Nanobody mutants against a cytochrome c domain-containing protein

The target is the cytochrome c domain-containing protein from Klausavirus.

Target sequence: MSYDISMEKPPAEGCCTCHGGSYEEVGNMTSNVAPLWRHAAPQTDGLAGIDGKTGGEFAAYLRTGLEHMKTHRAEYEPLVRGDGTWGNYTNAVDFMTEVVEAAEANPAARFRVWR

Starting nanobody, numbered sequentially along the chain: EVQLVESGGGLVQPGGSLTLSCAASGFISRIDVMAWYRQAPGKKRELVAFILDDGSTIYMDSVKGRFTISRDNAKNSVYLQMNSLRAEDTAVYYCAAANRFTTTTSWGQGTLVTVSS

A model of the two together, with the target as the first chain:
Amino acid sequence: MSYDISMEKPPAEGCCTCHGGSYEEVGNMTSNVAPLWRHAAPQTDGLAGIDGKTGGEFAAYLRTGLEHMKTHRAEYEPLVRGDGTWGNYTNAVDFMTEVVEAAEANPAARFRVWR
Amino acid sequence: EVQLVESGGGLVQPGGSLTLSCAASGFISRIDVMAWYRQAPGKKRELVAFILDDGSTIYMDSVKGRFTISRDNAKNSVYLQMNSLRAEDTAVYYCAAANRFTTTTSWGQGTLVTVSS
Repeated sequence: MSYDISMEKPPAEGCCTCHGGSYEEVGNMTSNVAPLWRHAAPQTDGLAGIDGKTGGEFAAYLRTGLEHMKTHRAEYEPLVRGDGTWGNYTNAVDFMTEVVEAAEANPAARFRVWR
Repeated sequence: EVQLVESGGGLVQPGGSLTLSCAASGFISRIDVMAWYRQAPGKKRELVAFILDDGSTIYMDSVKGRFTISRDNAKNSVYLQMNSLRAEDTAVYYCAAANRFTTTTSWGQGTLVTVSS
């Protein structure tokens, strides 16, 4: 199984008659590395709890978990499920980085998580 | 609700120094994380530095050795000392504060730093 994450950007500013915003894919990643995200960011159950939140609501919180994971590899690497063939520590860090950077760049965008 | 007010931005020459300040006010029950982000024109907002309530710090690679984040927990304030400034450091700098347990992030309105000769 995998996590699929996207975001809804608001309509372009200044548009008085535009409908809705746009959807953009942030990425996908195997759930085999979800335990690392849960350990890094327990209050959002890893990345799952960003569902329905705007990037500005969670960015700094997720950033703290990401930076802890990046500096504590030995604490996180054993949490990978399986033998590392389908997801590893580096994949977990890289994907969480993509999510955090997207949130930081799009504070008004609403994030969705499909699992 | 926490309100954040940045100050200290301005125009500075390359190689110069500047200190940014950010004061938290309003209803403050707990602030675990204070951080500085920046956004240059046409670029995405990026983390510059953050500091936990225990004094632990993280810096982006491009500012290590040049920028120093510090906090005064009694004043609920965070500071960014910026030395050896470069044109690439030109951006609006944003203060952020968060409680790691509630996942709520508060943002300031930003202070402009321009590094130009």

All structures and outcomes here are computed predictions, with no experiment behind them.

The first mutant carries A98->K and R100->Y in the binder's CDR3, and it ranks far lower than the starting design. Originally A98 just grazes target A60 and R100 rests against target Y61, whereas the mutant has no reliable bound pose. Lysine may be too long for the alanine's space, but the two effects cannot be separated. The start remains the template, the best design so far, from which each mutant is made.

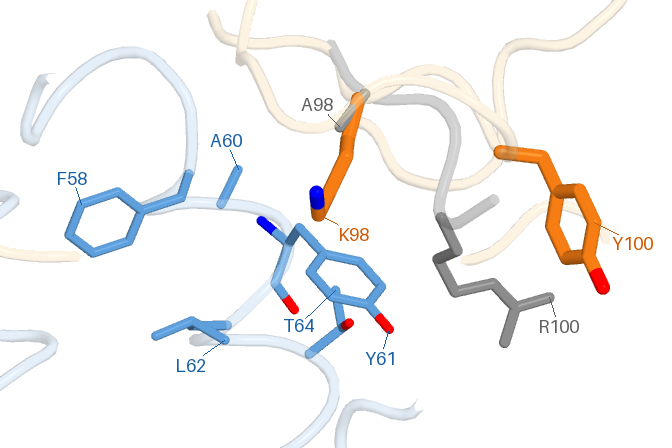
A98->K and R100->Y overlaid on the template's pose near target A60, Y61 and T64, with old side chains gray, new ones orange and target residues blue. Each close-up shows one of several predicted models, with close polar atoms joined by dashes; the text counts only contacts that most of the models share.

Pairing L52->V in CDR2 with T105->P in CDR3 is predicted to weaken binding greatly. In the template, L52 lightly brushes target T64, while T105 hydrogen-bonds to the backbone of target E57 and lies against A60. The mutant cannot be placed with confidence. Proline lacks both a hydroxyl and a backbone NH, a plausible cost here, though valine may contribute.

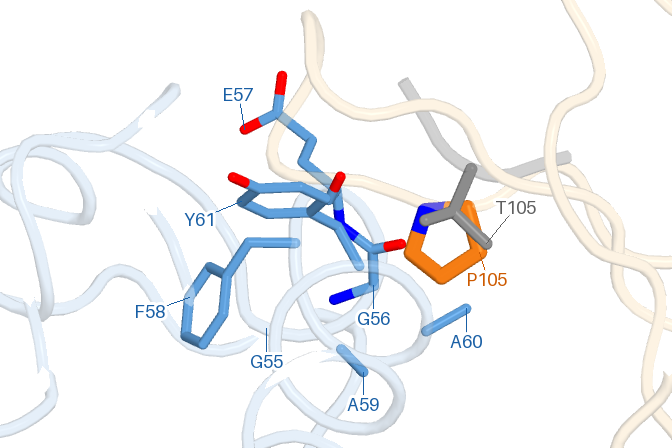
T105->P overlaid on the template's pose beside target G56, E57 and A60.

With R100->M and T105->I, the design comes out far behind in the prediction. No dependable pose shows what becomes of the contacts with target Y61, E57 and A60. Isoleucine keeps threonine's branching but drops its hydroxyl, which may matter beside the target backbone; methionine's share is unknown.

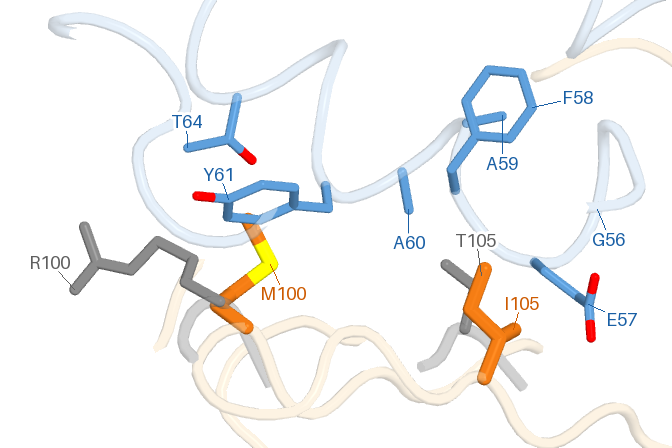
T105->I and R100->M with target E57, A60 and Y61.

The CDR2 mutations L52->Y and I58->N are far inferior by the score. Before the change, L52 is at the edge of contact with target T64 and I58 leans on target E67; afterwards the binding mode is uncertain. Polar asparagine may cover the glutamate's carbon stem less well than isoleucine, but this pair does not isolate it.

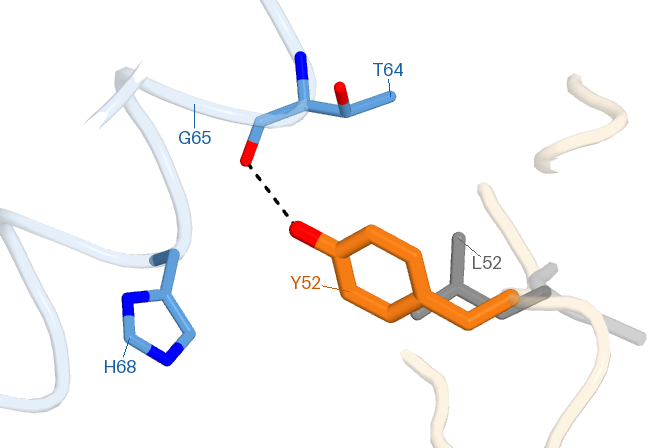
L52->Y with target T64, G65 and H68.

T105->W alone ranks far lower. Threonine's hydrogen bond to the target E57 backbone and its contact with A60 give way to an unresolved complex. The position sits close against a target helix, where a large indole probably has little room and cannot reproduce the bond.

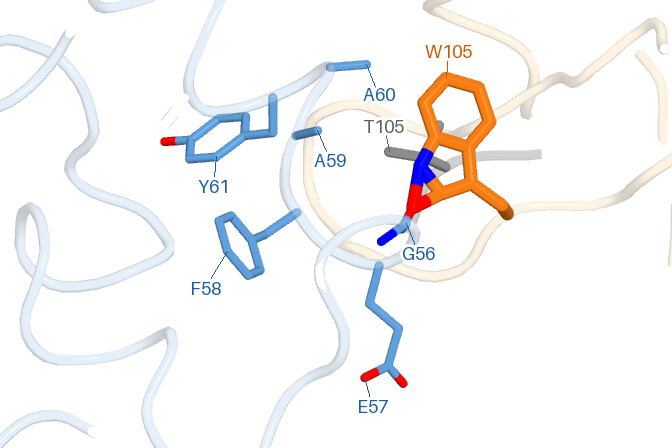
T105->W beside target residues G56 through Y61.

A98->D, also alone, is predicted to weaken binding sharply. Alanine makes only a glancing contact with target A60, yet with aspartate no convincing pose emerges. A charge tucked near that methyl group would probably shed water without finding a partner, so even a marginal contact can mark a sensitive position.

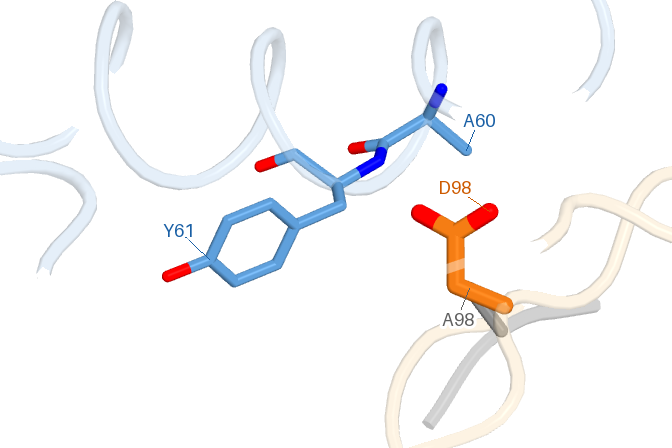
A98->D overlaid on the template's pose near target A60 and Y61.

The mutant with R100->L and T103->S comes out about level with the template, which is kept. Leucine lies against target Y61 as arginine does, suggesting that this contact needs no charge. T103 nestles among target Q43, T44 and Y61, whereas the smaller serine only skims these and E57. Binder T105 also loses its contact with target A60. A gain from one mutation could be masking a loss from the other.

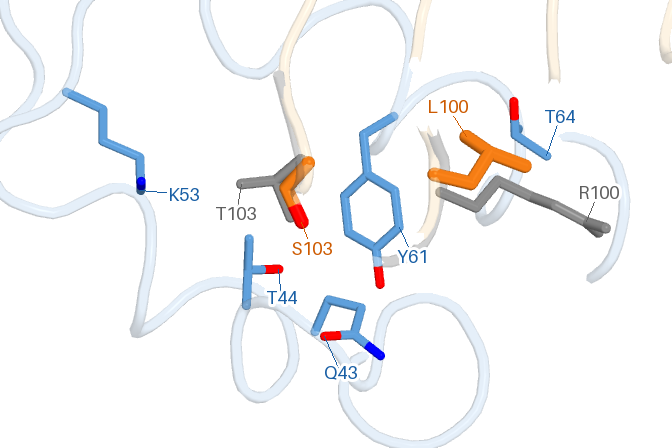
T103->S and R100->L with target Q43, T44 and Y61.

T105->V falls far behind in the prediction. Valine is nearly threonine's shape, with a methyl in place of the hydroxyl, yet it yields no trustworthy pose. This points to the hydroxyl, and probably its bond to the target E57 backbone, as the feature that matters.

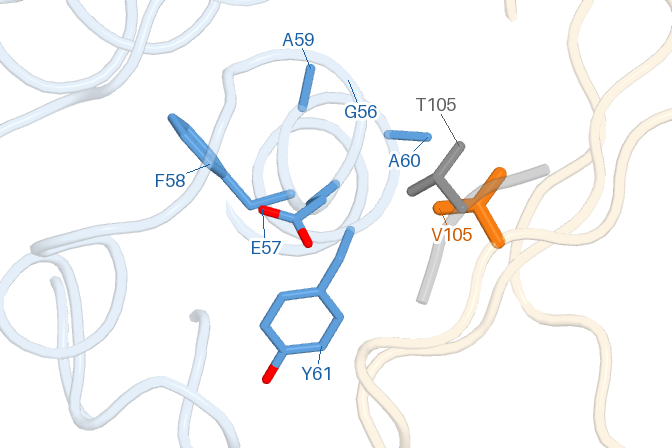
T105->V with target G56, E57 and A60.

Combining R100->N with T105->L ranks far lower. The template's contacts with target Y61, E57 and A60 cannot be traced in the uncertain model. Leucine offers no side-chain hydrogen bond, and asparagine gives the tyrosine ring less nonpolar surface, so either could be costly.

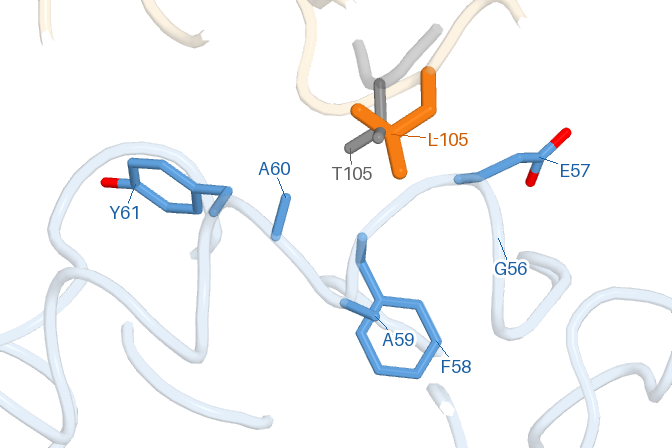
T105->L with target E57, A60 and Y61.

F50->Y in CDR2 together with T103->W is inferior by the score. In the template, F50 covers target T64 and E67, and T103 fits between the target's Q43 and T44 loop and helical Y61. The mutant's placement is unreliable. Tryptophan may overfill that space, or the added tyrosine hydroxyl may be hard to bury.

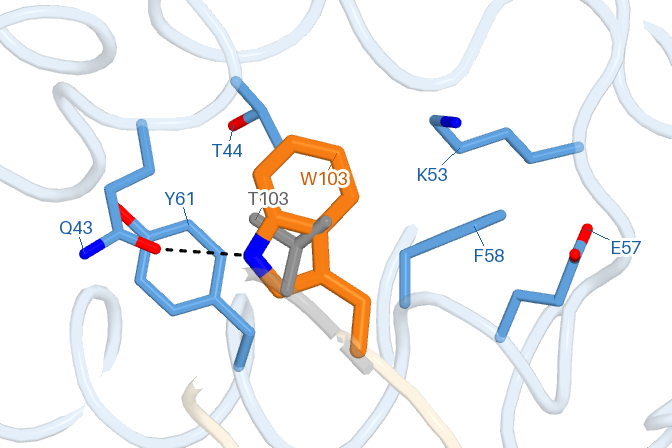
T103->W with target Q43, T44, F58 and Y61.

R100->K and T104->S are together predicted to weaken binding. R100 originally meets target Y61, and T104 scarcely reaches target E57. Both mutations are conservative, yet the mutant has no well-defined pose, and the contacts do not explain why.

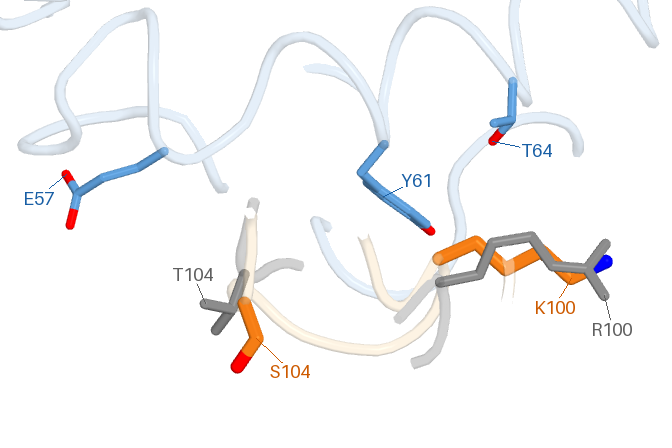
R100->K and T104->S overlaid on the template's pose near target E57, Y61 and T64.

With I58->L and T103->S, the nanobody ranks far lower. The original residues engage target E67 and the Q43, T44 and Y61 patch, respectively, and no credible arrangement replaces them. Since S103 is tolerated alongside L100, suspicion falls on the altered branching at binder position 58, although L100 may have been compensating for the serine.

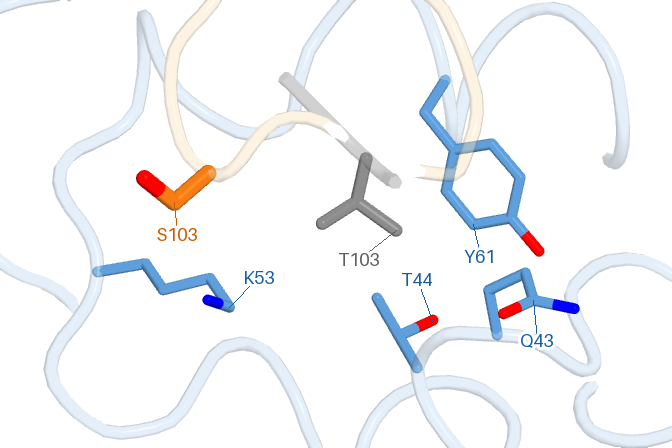
T103->S overlaid on the template's pose among target Q43, T44 and Y61.

T105->G is far inferior by the score. Glycine removes the side chain that lies by target E57 and A60, and the pose becomes uncertain. It also loosens the backbone, but with small, similar-sized and large replacements all losing, the missing hydroxyl is the simplest shared explanation.

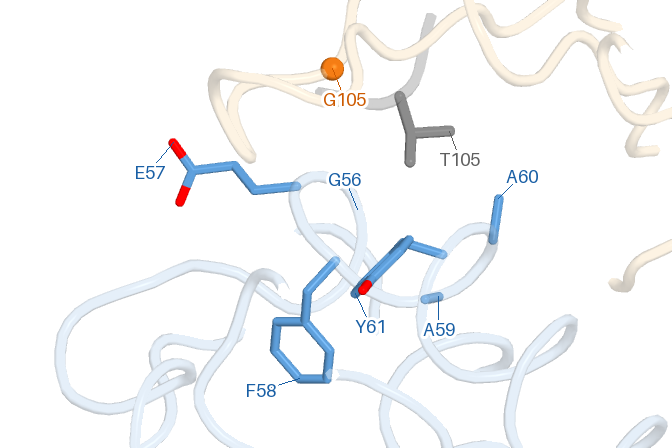
T105->G with target G56, E57 and A60.

The CDR3 pair F101->R and T103->L comes out ahead in the prediction. F101 presses on target Q43, which arginine only brushes. Leucine keeps threonine's contacts with target Q43 and Y61 and trades T44 for K53. Elsewhere, binder F50 gains target A60 as T105 loses it, and binder W107 meets target P107 while giving up its hydrogen bond to the G56 backbone. More nonpolar surface beside Y61 may help, though neither mutation can be credited alone. Both enter the template.

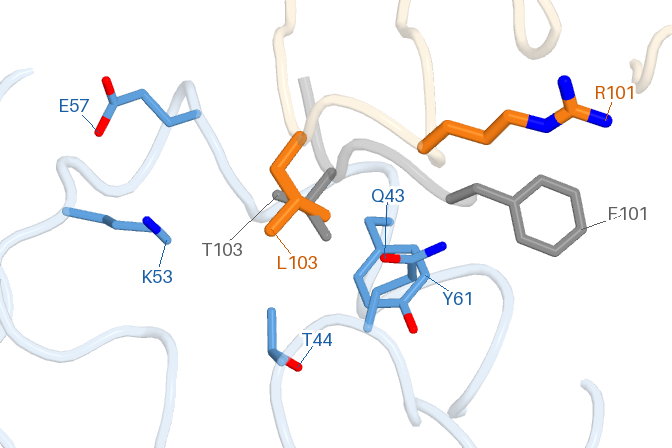
T103->L and F101->R with target Q43, K53 and Y61.

On this template, F50->W with R100->Y is predicted to weaken binding severely. Beforehand, F50 sits against target A60, R63 and T64, and R100 against Y61 and T64; the mutant has no settled pose. Bulkier rings on the same helix may crowd it, but either mutation could be responsible.

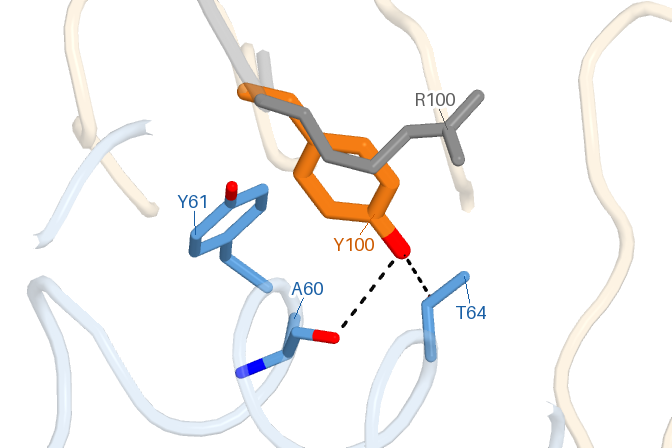
R100->Y with target A60, Y61 and T64.

I58->P plus the reversion R101->F ranks far lower. The template has I58 against target E67 and R101 faintly touching target Q43, while the mutant cannot be positioned reliably. Phenylalanine is compatible with the starting interface, so proline, which can disrupt a beta strand, is the likelier cause.

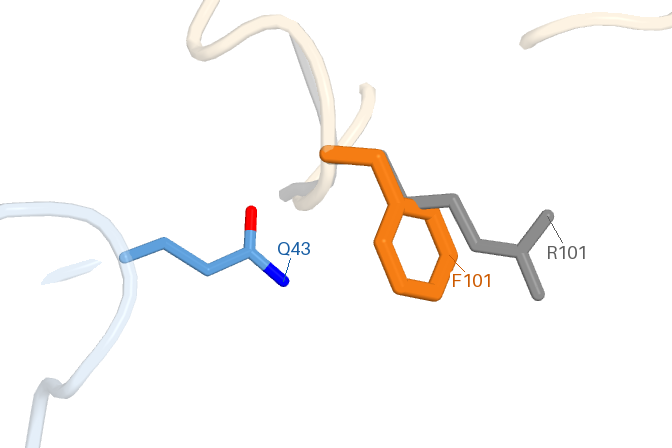
R101->F beside target Q43.

R100->L by itself is predicted to strengthen binding. Arginine contacts target Y61 and T64; leucine settles against A60 and Y61, and its backbone forms a hydrogen bond with target Q43. A compact hydrophobic side chain seems to suit this methyl and aromatic surface better than a long charged one. L100 joins the template.

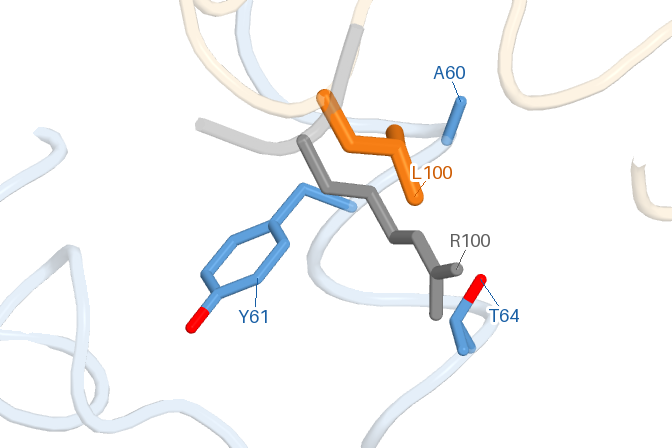
R100->L with target A60, Y61 and T64.

The mutant with L52->Y and L103->V ranks higher, and both mutations are kept. Where L52 hardly reaches target T64, tyrosine lies against it and hydrogen-bonds to it. Valine retains target Y61 and exchanges Q43 and K53 for T44 and F58. Binder R45 gains target P107, L100 shifts from target A60 to T64, and T105 recovers a hydrogen bond to the target E57 backbone. The backbone bonds from L100 and R101 to target Q43 are lost. Tyrosine's reach and valine's compact shape may both help. The earlier loss with L52->Y may therefore reflect its partner, I58->N, or the different template.

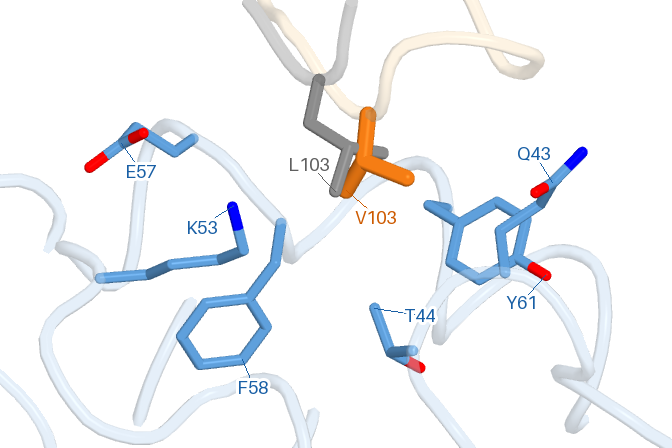
L103->V with target T44, F58 and Y61.

The best design overall carries L52->Y, R100->L, F101->R and T103->V. It ranks far higher than the start, and its interface is predicted with confidence.

Final sequence: EVQLVESGGGLVQPGGSLTLSCAASGFISRIDVMAWYRQAPGKKRELVAFIYDDGSTIYMDSVKGRFTISRDNAKNSVYLQMNSLRAEDTAVYYCAAANLRTVTTSWGQGTLVTVSS

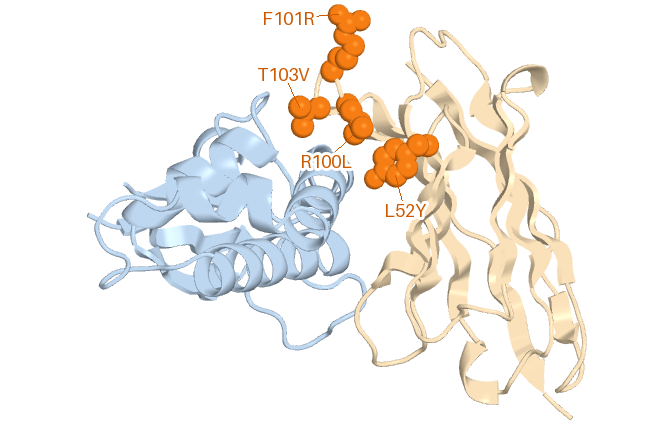
The whole final complex, with the target pale blue, the binder pale orange and side chains that differ from the start as orange spheres.

The predictions favor a binder that covers the target's helical surface from G56 to E67 with closely fitting nonpolar side chains and well-placed hydrogen bonds. The clearest preferences, supported by single mutations, are in CDR3: threonine at 105, which in the final model bonds to the backbone of target G56 and E57; leucine at 100, against target Y61 and T64; and alanine over aspartate at 98. Paired mutations support an aliphatic residue such as valine at binder position 103, among target T44, F58 and Y61, and tyrosine at 52, bonding to target T64. Binder R101 is carried along with no demonstrated benefit of its own.

The favored design also keeps F50 against target A60 and R63, and I58 against target E67. Its framework adds contacts that no mutant tests: Y37 with target E104, K44 with A105, R45 with P107, L47 with R63, and W107 with G56. The predictions argue against replacing binder T105 or putting a charge at 98 and, less firmly because the mutations come in pairs, against changing I58 or introducing bulkier aromatic side chains at 50, 100 or 103.